Side-chain swaps in an antibody Fv against a DUF6894 protein

The target was a DUF6894 domain-containing protein from Methylobacterium: MLRYFFDVHDSGPQFDDTGTELAGPDEAYAKAKSLLPDIASELIPTGGDQRMFMVLVRDENGHAVYSATLAFAGQRLQR

The starting antibody Fv, numbered sequentially along each chain, was: VH: QVQLVESGAEVKKPGSSVKVSCKASGGTSSLYTDSWVRQAPGRGLEWMGRFFPNLGTPNYAQNFPGRVTITADKSTSTVYMELRSLTSDDTAVYYCARINLVTSIDVWGQGTMVTVSS VL: AIRMTQSPSTLSASVGDRVTITCRASQTVDDMLAWYQQKPGKAPKLLIYDATSLDSGVPSRFSGSGSGTEFTLTISSLQPDDFATYYCQQRYYGAPYTFGQGTRLEIK

The two are predicted to dock like this:
């Protein structure tokens, strides 16, 4: 088991100080990807037309090993 | 390990409101949701709403239209649930629960008994 | 909201029995399902998360299975400590985290 830290960047960084023990990097990448839909389902319906958020995975040595970003841009069309 | 400690039991009159607190202590993660769940005596668990702290916007069950407000104070690591316009049907134990979004594991507060009687 | 229906509502069994409790969702919740045990006067205790994963310290006689809309909790050899009420809960993206109505497991 290795420890990974999942930082969320939305309107600013939210650092993960505790971390989570996972079997290895592939599980950490999968968890980062699964977090984005969960965050998006809360943020996009209640927010403005532009939103960007990122999950950054750090290993126990403090090195960033994965990042996943989701961006939303809606536009009202003139009629 | 995160521990959740709720405020003490309350006795309320119909038509009033109650505000239950839930203080977190121990290790923390930035990726969690806090839910409020109630249980009337002899009844099942009823989810009331959740708060995603990085959003600042809660999501509420439809069974409580306009009656529930969930707020948080990050400086004290405390989440609050306020239920307004109380009736005797609101007599229940009120739990807070924190779900770690990475692990899907949760922890629960000890519960707060709220009794609504005239 | 996603409705969760448990069956049976009450189950009578003896120590050593194998018991199965089912939970059905009104729409897919993928594997985002938890099982809880609750004893009178206590907060619910997590048993299973993500449909099949045991929480730390939960005895291996407990197991979860299923995905999508149908899920089961199985206790392979019932112990005296297992007589309690059991709840499923779905945690699907963006949805309210609704519970099943509960299954009371009683001594026969």
């Amino acid at each position: 088991m290795l420890r990974y830290f999942f930082d969320v960047h939305d309107s600013g960084p939210q650092f993960d100080d505790t971390g989570t023990e996972l079997a290895g990097p592939d599980e950490a990448y999968a968890k980062a990807k699964s977090l984005l839909p969960d965050i998006a389902s809360e943020l996009i319906p209640t927010g403005g037309d532009q939103r960007m958020f990122m999950v950054l995975v750090r290993d126990e040595n403090g090195h960033a090993v994965y990042s996943a970003t989701l961006a939303f841009a809606g536009q009202r069309l003139q009629r | 390990q995160v521990q959740l400690v709720e405020s003490g039991a309350e006795v309320k009159k119909p038509g009033s409101s109650v505000k239950v607190s839930c203080k977190a202590s121990g290790g923390t993660s930035s990726l969690y949701t806090d839910s409020w769940v109630r249980q009337a005596p002899g009844r099942g668990l009823e989810w009331m709403g959740r708060f995603f702290p990085n959003l600042g916007t809660p999501n509420y069950a439809q069974n409580f239209p306009g009656r529930v407000t969930i707020t948080a104070d990050k400086s004290t690591s405390t989440v609050y649930m306020e239920l307004r316009s109380l009736t005797s049907d609101d007599t229940a134990v009120y739990y807070c629960a924190r779900i770690n979004l990475v692990t899907s594991i949760d922890v629960w507060g000890q519960g707060t008994m709220v009794t609504v009687s005239s | 909201a996603i409705r969760m229906t448990q069956s049976p509502s009450t189950l009578s069994a003896s120590v050593g029995d194998r018991v199965t409790i089912t939970c059905r969702a009104s729409q897919t919740v993928d594997d985002m399902l938890a099982w809880y045990q609750q004893k009178p006067g206590k907060a619910p205790k997590l048993l299973i998360y993500d449909a099949t994963s045991l929480d730390s310290g939960v005895p291996s006689r407990f197991s979860g299975s299923g995905s999508g809309t149908e899920f089961t909790l199985t206790i392979s050899s019932l112990q005296p400590d297992d007589f309690a009420t059991y709840y499923c809960q779905q945690r699907y993206y963006g949805a309210p985290y609704t519970f099943g109505q509960g299954t009371r497991l009683e001594i026969k």

All structures and outcomes here were computed predictions, and none was confirmed by experiment.

1. The heavy-chain swap S30F, in CDR-H1, came out far ahead of the starting design in the prediction. With serine, the antibody could not be placed reliably on the target. Phenylalanine lay against target D7, V8, Q14, F15 and D16, its broad ring probably supplying an anchor that serine was too small to offer. This mutant became the baseline.

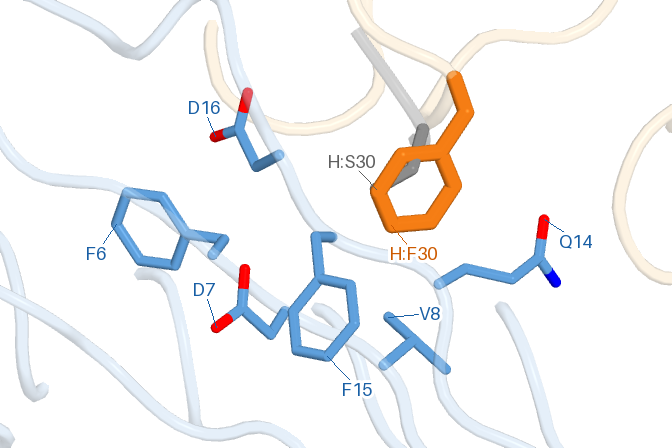
Heavy-chain S30F, with the old side chain gray, the new one orange, and target F6, D7, V8, Q14, F15 and D16 blue. Each close-up shows one of several predicted models, with close polar atoms joined by dashes; the text goes by what most predictions agree on, which may be fewer bonds.

2. Heavy-chain L31H and V102T with light-chain G94D were expected to hurt greatly. In the baseline, heavy-chain L31 touched target F6, heavy-chain V102 touched target F6, T20 and K31, and the light-chain G94 backbone hydrogen-bonded to target S41. The mutant had no dependable placement, perhaps because two nonpolar groups beside target F6 had turned polar, though the aspartate may have contributed.

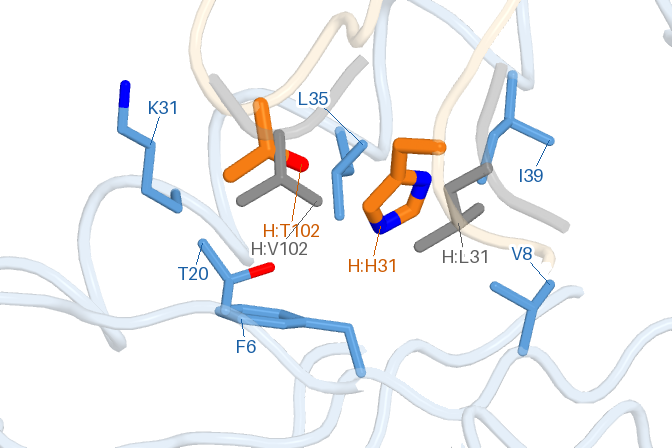
Heavy-chain V102T and L31H, overlaid on the baseline pose near target F6, T20 and K31.

3. A mutant carrying heavy-chain P53Y, N54V and L55V, all in CDR-H2, was expected to be a stronger binder. The tyrosine only grazed target Q14. V54 kept asparagine's backbone hydrogen bond to target Q14 and added contact with I39, while position 55 moved from target I39 to E42 and L43. Better nonpolar coverage of this helix may have outweighed a lost salt bridge between heavy-chain R50 and target E42. All three swaps entered the baseline.

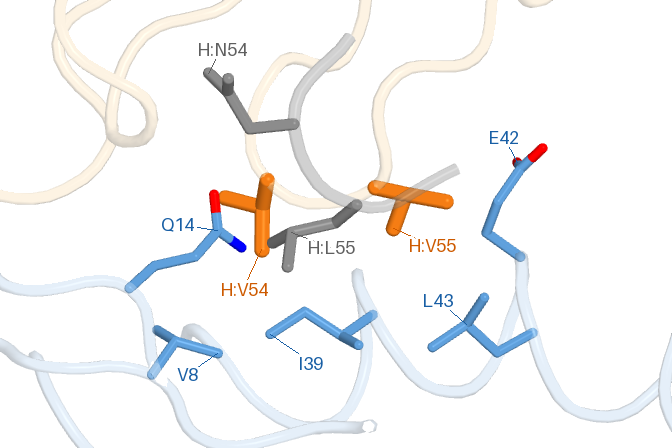
Heavy-chain L55V and N54V with target V8, Q14, I39, E42 and L43.

4. Together, heavy-chain P58A, I99L and I105R came out ahead in the prediction. A58 made marginal contact with target E42, and positions 99 and 105 had no lasting contact before or after, so the contacts did not explain the gain. The three swaps were carried forward.

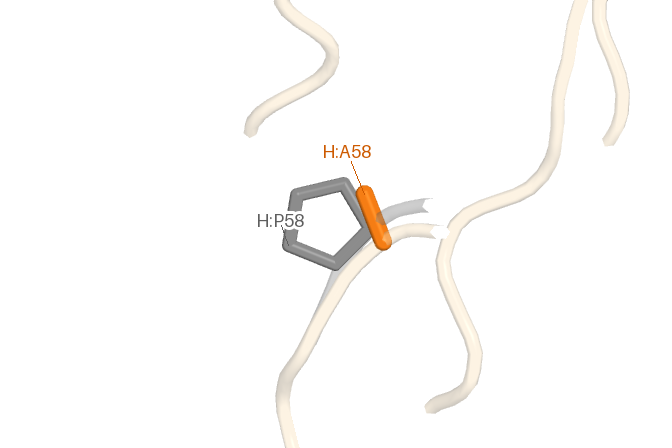
Heavy-chain P58A, with no target residue near enough to draw.

5. Light-chain G94T, in CDR-L3, was expected to hurt. Glycine's backbone had hydrogen-bonded to target D38, whereas threonine simply rested against that residue. Its branched side chain may have disfavored the loop shape needed for the bond, and glycine stayed.

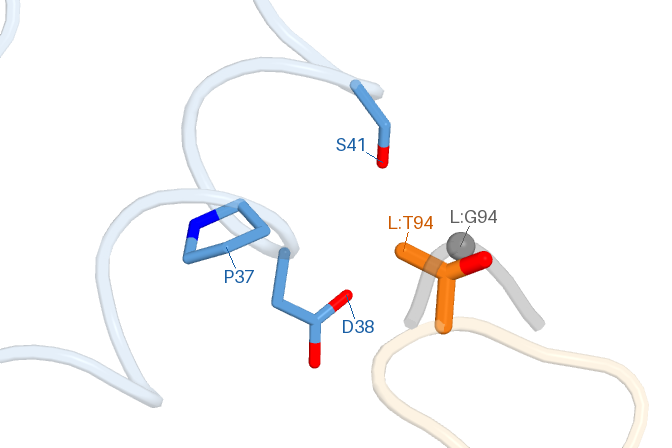
Light-chain G94T beside target P37, D38 and S41.

6. The light-chain swap M32K left the prediction essentially unchanged and was not kept. Methionine had no persistent target contact and lysine only brushed target S34, suggesting that this CDR-L1 position lay at the edge of the interface.

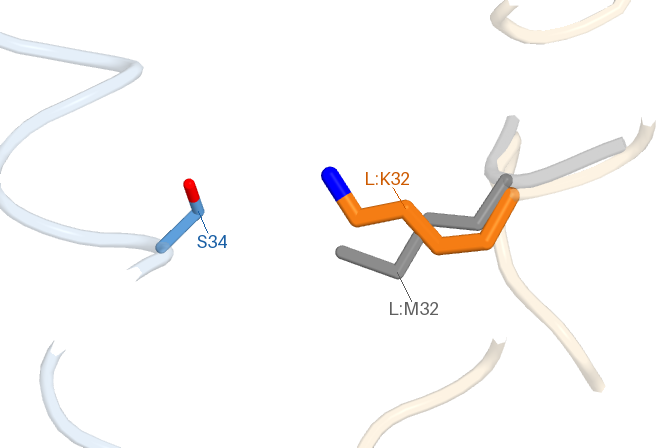
Light-chain M32K near target S34.

7. Combining heavy-chain F30Y and V55L with light-chain Y97W was expected to give a much weaker binder. Heavy-chain Y30 kept the ring's contacts and added hydrogen bonds to the target backbone at F6, Q14 and D16, while leucine touched the same residues as valine. Light-chain position 97 lost its faint contact with target D38, and light-chain Y93 left target S34. Burying a hydroxyl can cost more than its bonds repay, but the contacts did not clearly explain so large a loss.

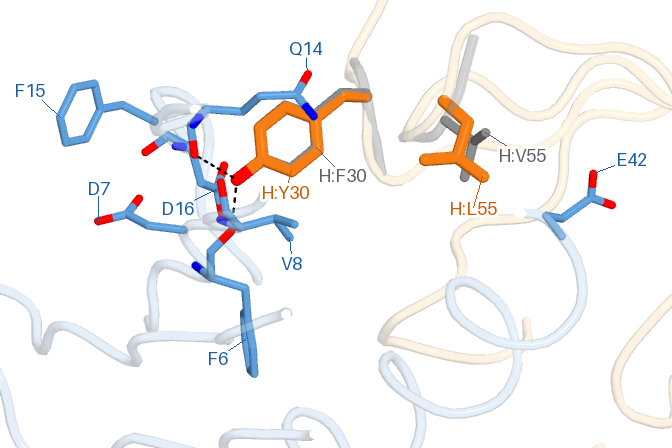
Heavy-chain F30Y and V55L with target residues including F6, Q14, D16 and E42.

8. Heavy-chain N59R with light-chain M32K and Y97W came out level in the prediction, leaving the baseline in place. Arginine replaced a hydrogen bond to target E42 with a salt bridge, but heavy-chain R50 switched from target D38 to E42, and heavy-chain T57 lost its bond to that glutamate. Gains and losses plausibly cancelled. Neither new light-chain residue held a target contact.

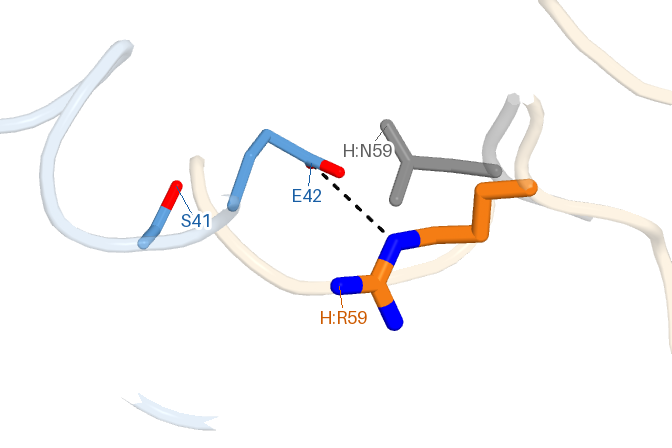
Heavy-chain N59R beside target S41 and E42.

9. On its own, light-chain G94D fell behind the baseline in the prediction. The backbone hydrogen bond to target D38 gave way to glancing contacts with D38 and S41, although light-chain Y97 gained a bond to target D38. The lost backbone bond and repulsion between the aspartates were likely causes.

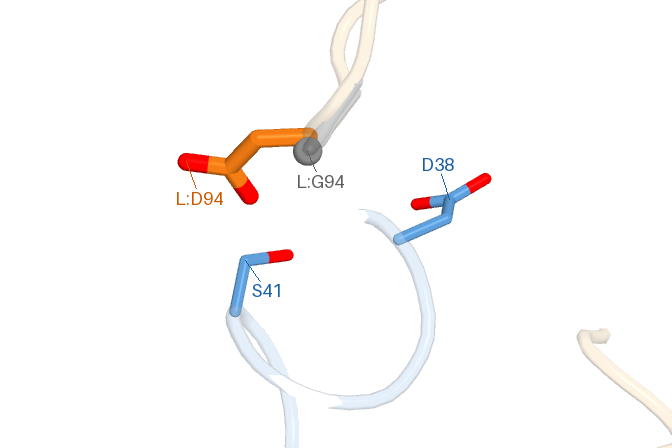
Light-chain G94D with target D38 and S41.

10. The mutant with heavy-chain F52G, N59Q and V102T came out far behind in the prediction. The antibody shifted on the target: positions 52 and 59 left the helix bearing target E42, and position 102 exchanged target F6, T20, L22 and K31 for F15. A polar threonine may have suited valine's largely nonpolar site poorly, but its effect could not be separated from the other swaps.

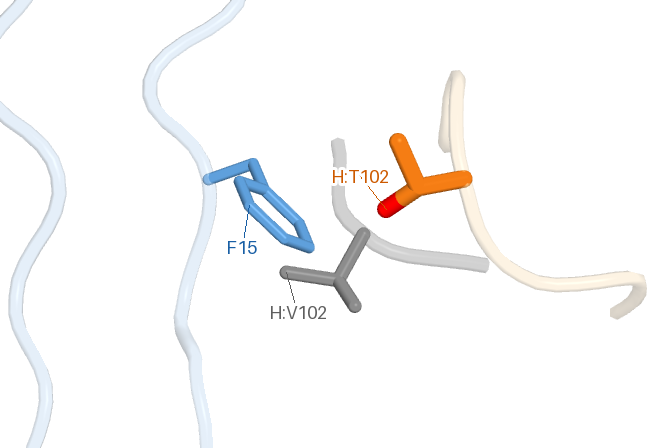
Heavy-chain V102T near target F15, with the old binder overlaid on the new pose.

11. Heavy-chain F52N was expected to make little difference and was not adopted. Phenylalanine had covered target D38, I39 and E42, while asparagine reached only E42. Heavy-chain R50 gained a salt bridge to target E42, and heavy-chain S104 lost its hydrogen bond to target K31. Despite its broad contact, the ring appeared dispensable.

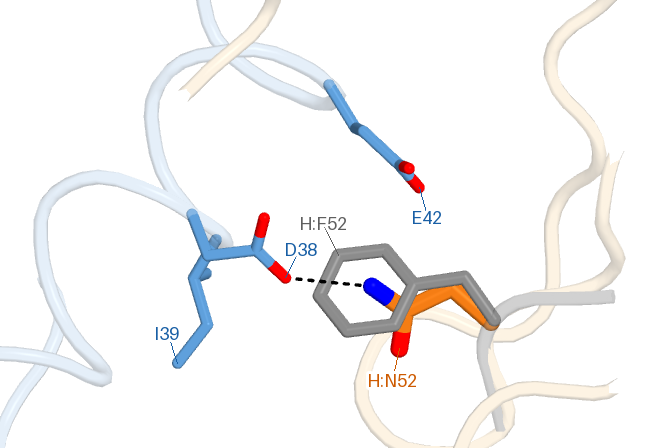
Heavy-chain F52N alongside target D38, I39 and E42.

12. With light-chain G94N, predicted binding stayed about the same, and glycine was retained. Asparagine preserved the backbone hydrogen bond to target D38 and added a bond to S41. Since threonine and aspartate had both lost the backbone bond, keeping it seemed to matter more than being small.

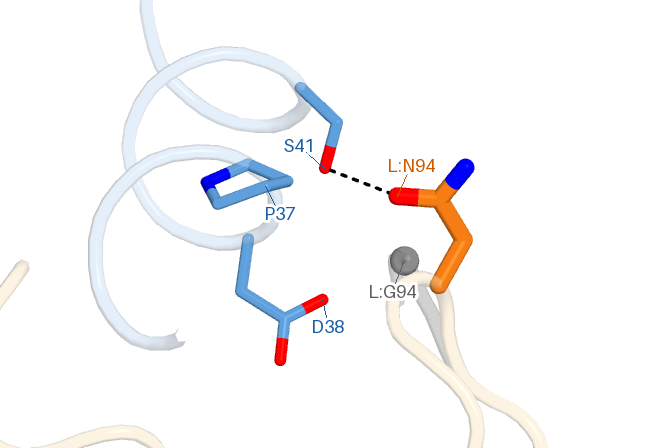
Light-chain G94N near target P37, D38 and S41.

13. Heavy-chain Y53F and L101I plus light-chain G94E were expected to make a weaker binder. The heavy-chain positions kept their respective contacts with target Q14 and L35. Glutamate lay against target S41 and lacked the backbone bond to D38, which made it the likeliest cause, although it was not tested alone.

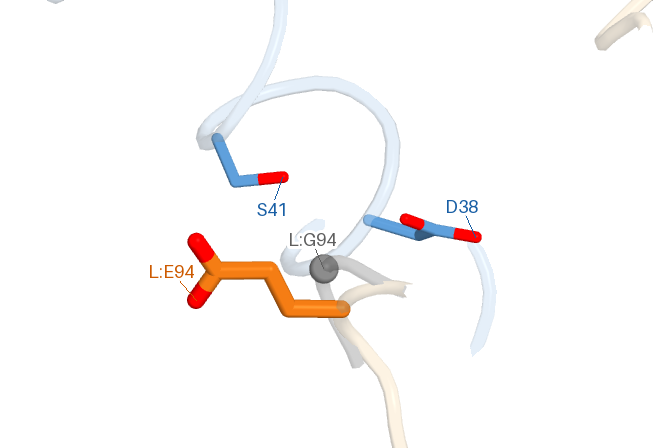
Light-chain G94E beside target D38 and S41.

14. Heavy-chain N59R and S104G with light-chain M32K were expected neither to help nor to hurt, and the baseline stood. Arginine again formed a salt bridge with target E42 as heavy-chain R50 lost its bridge to target D38. Glycine gave up serine's hydrogen bond to target K31, suggesting that this bond was minor or compensated.

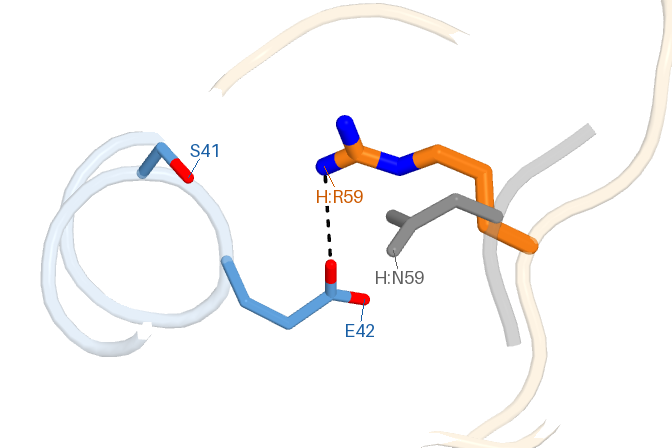
Heavy-chain N59R with target S41 and E42.

15. Heavy-chain V55A roughly tied with the baseline in the prediction and was not carried forward. Alanine no longer reached target I39 but still met E42 and L43, and heavy-chain T57 settled against target E42. A small nonpolar group apparently sufficed.

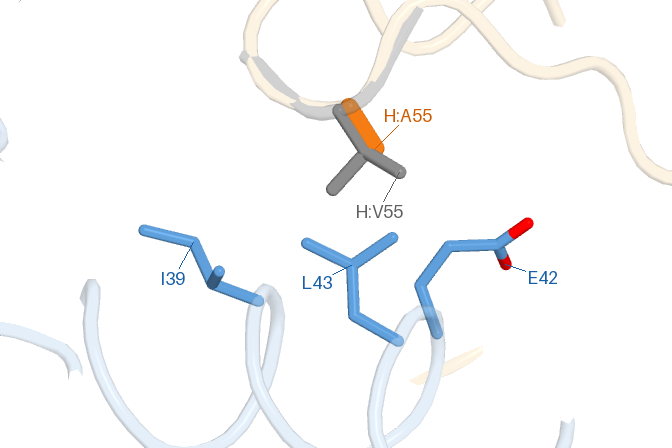
Heavy-chain V55A near target I39, E42 and L43.

16. Heavy-chain V55K came out behind in the prediction. Of valine's target neighbors I39, E42 and L43, lysine kept only L43, and it formed no salt bridge with the glutamate. Its long, charged side chain probably fitted this partly nonpolar patch poorly.

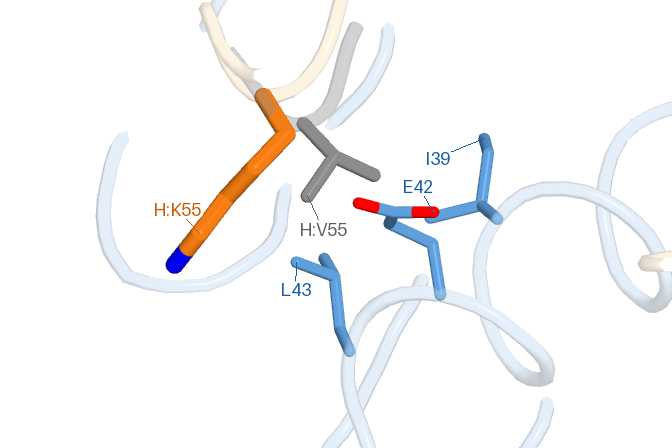
Heavy-chain V55K near target I39, E42 and L43.

The best design overall was mutant 4, which carried heavy-chain S30F, P53Y, N54V, L55V, P58A, I99L and I105R. It had a confidently modelled interface and was expected to be a much stronger binder than the start. Its sequence was: VH: QVQLVESGAEVKKPGSSVKVSCKASGGTSFLYTDSWVRQAPGRGLEWMGRFFYVVGTANYAQNFPGRVTITADKSTSTVYMELRSLTSDDTAVYYCARLNLVTSRDVWGQGTMVTVSS VL: AIRMTQSPSTLSASVGDRVTITCRASQTVDDMLAWYQQKPGKAPKLLIYDATSLDSGVPSRFSGSGSGTEFTLTISSLQPDDFATYYCQQRYYGAPYTFGQGTRLEIK

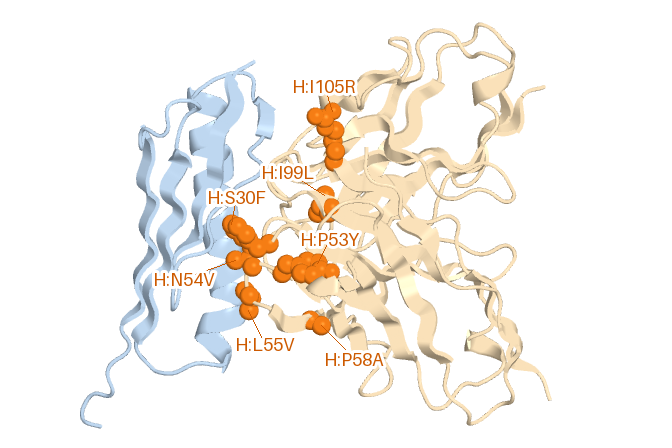
The final complex, with the target pale blue, the binder pale orange and side chains differing from the start as orange spheres.

The predictions favored, most clearly, phenylalanine at heavy-chain position 30, against target V8 and the Q14 to D16 loop. They also favored designs with aliphatic heavy-chain residues: L31 and V102 around target F6, V54 against target V8 and I39, and valine or alanine at 55 beside target L43. Polar contacts completed the modelled interface, with heavy-chain R50 paired to target D38, heavy-chain T57 and N59 to target E42, and light-chain D50 to target K31. At light-chain position 94, glycine or asparagine was preferred, each keeping the backbone bond to target D38.

Extra salt bridges to target E42 brought no evident gain. The predictions argued against threonine or acidic residues at light-chain 94 and lysine at heavy-chain 55. Heavy-chain F30Y, L31H, F52G and V102T also looked best avoided, though less certainly, because each was tried only alongside other swaps.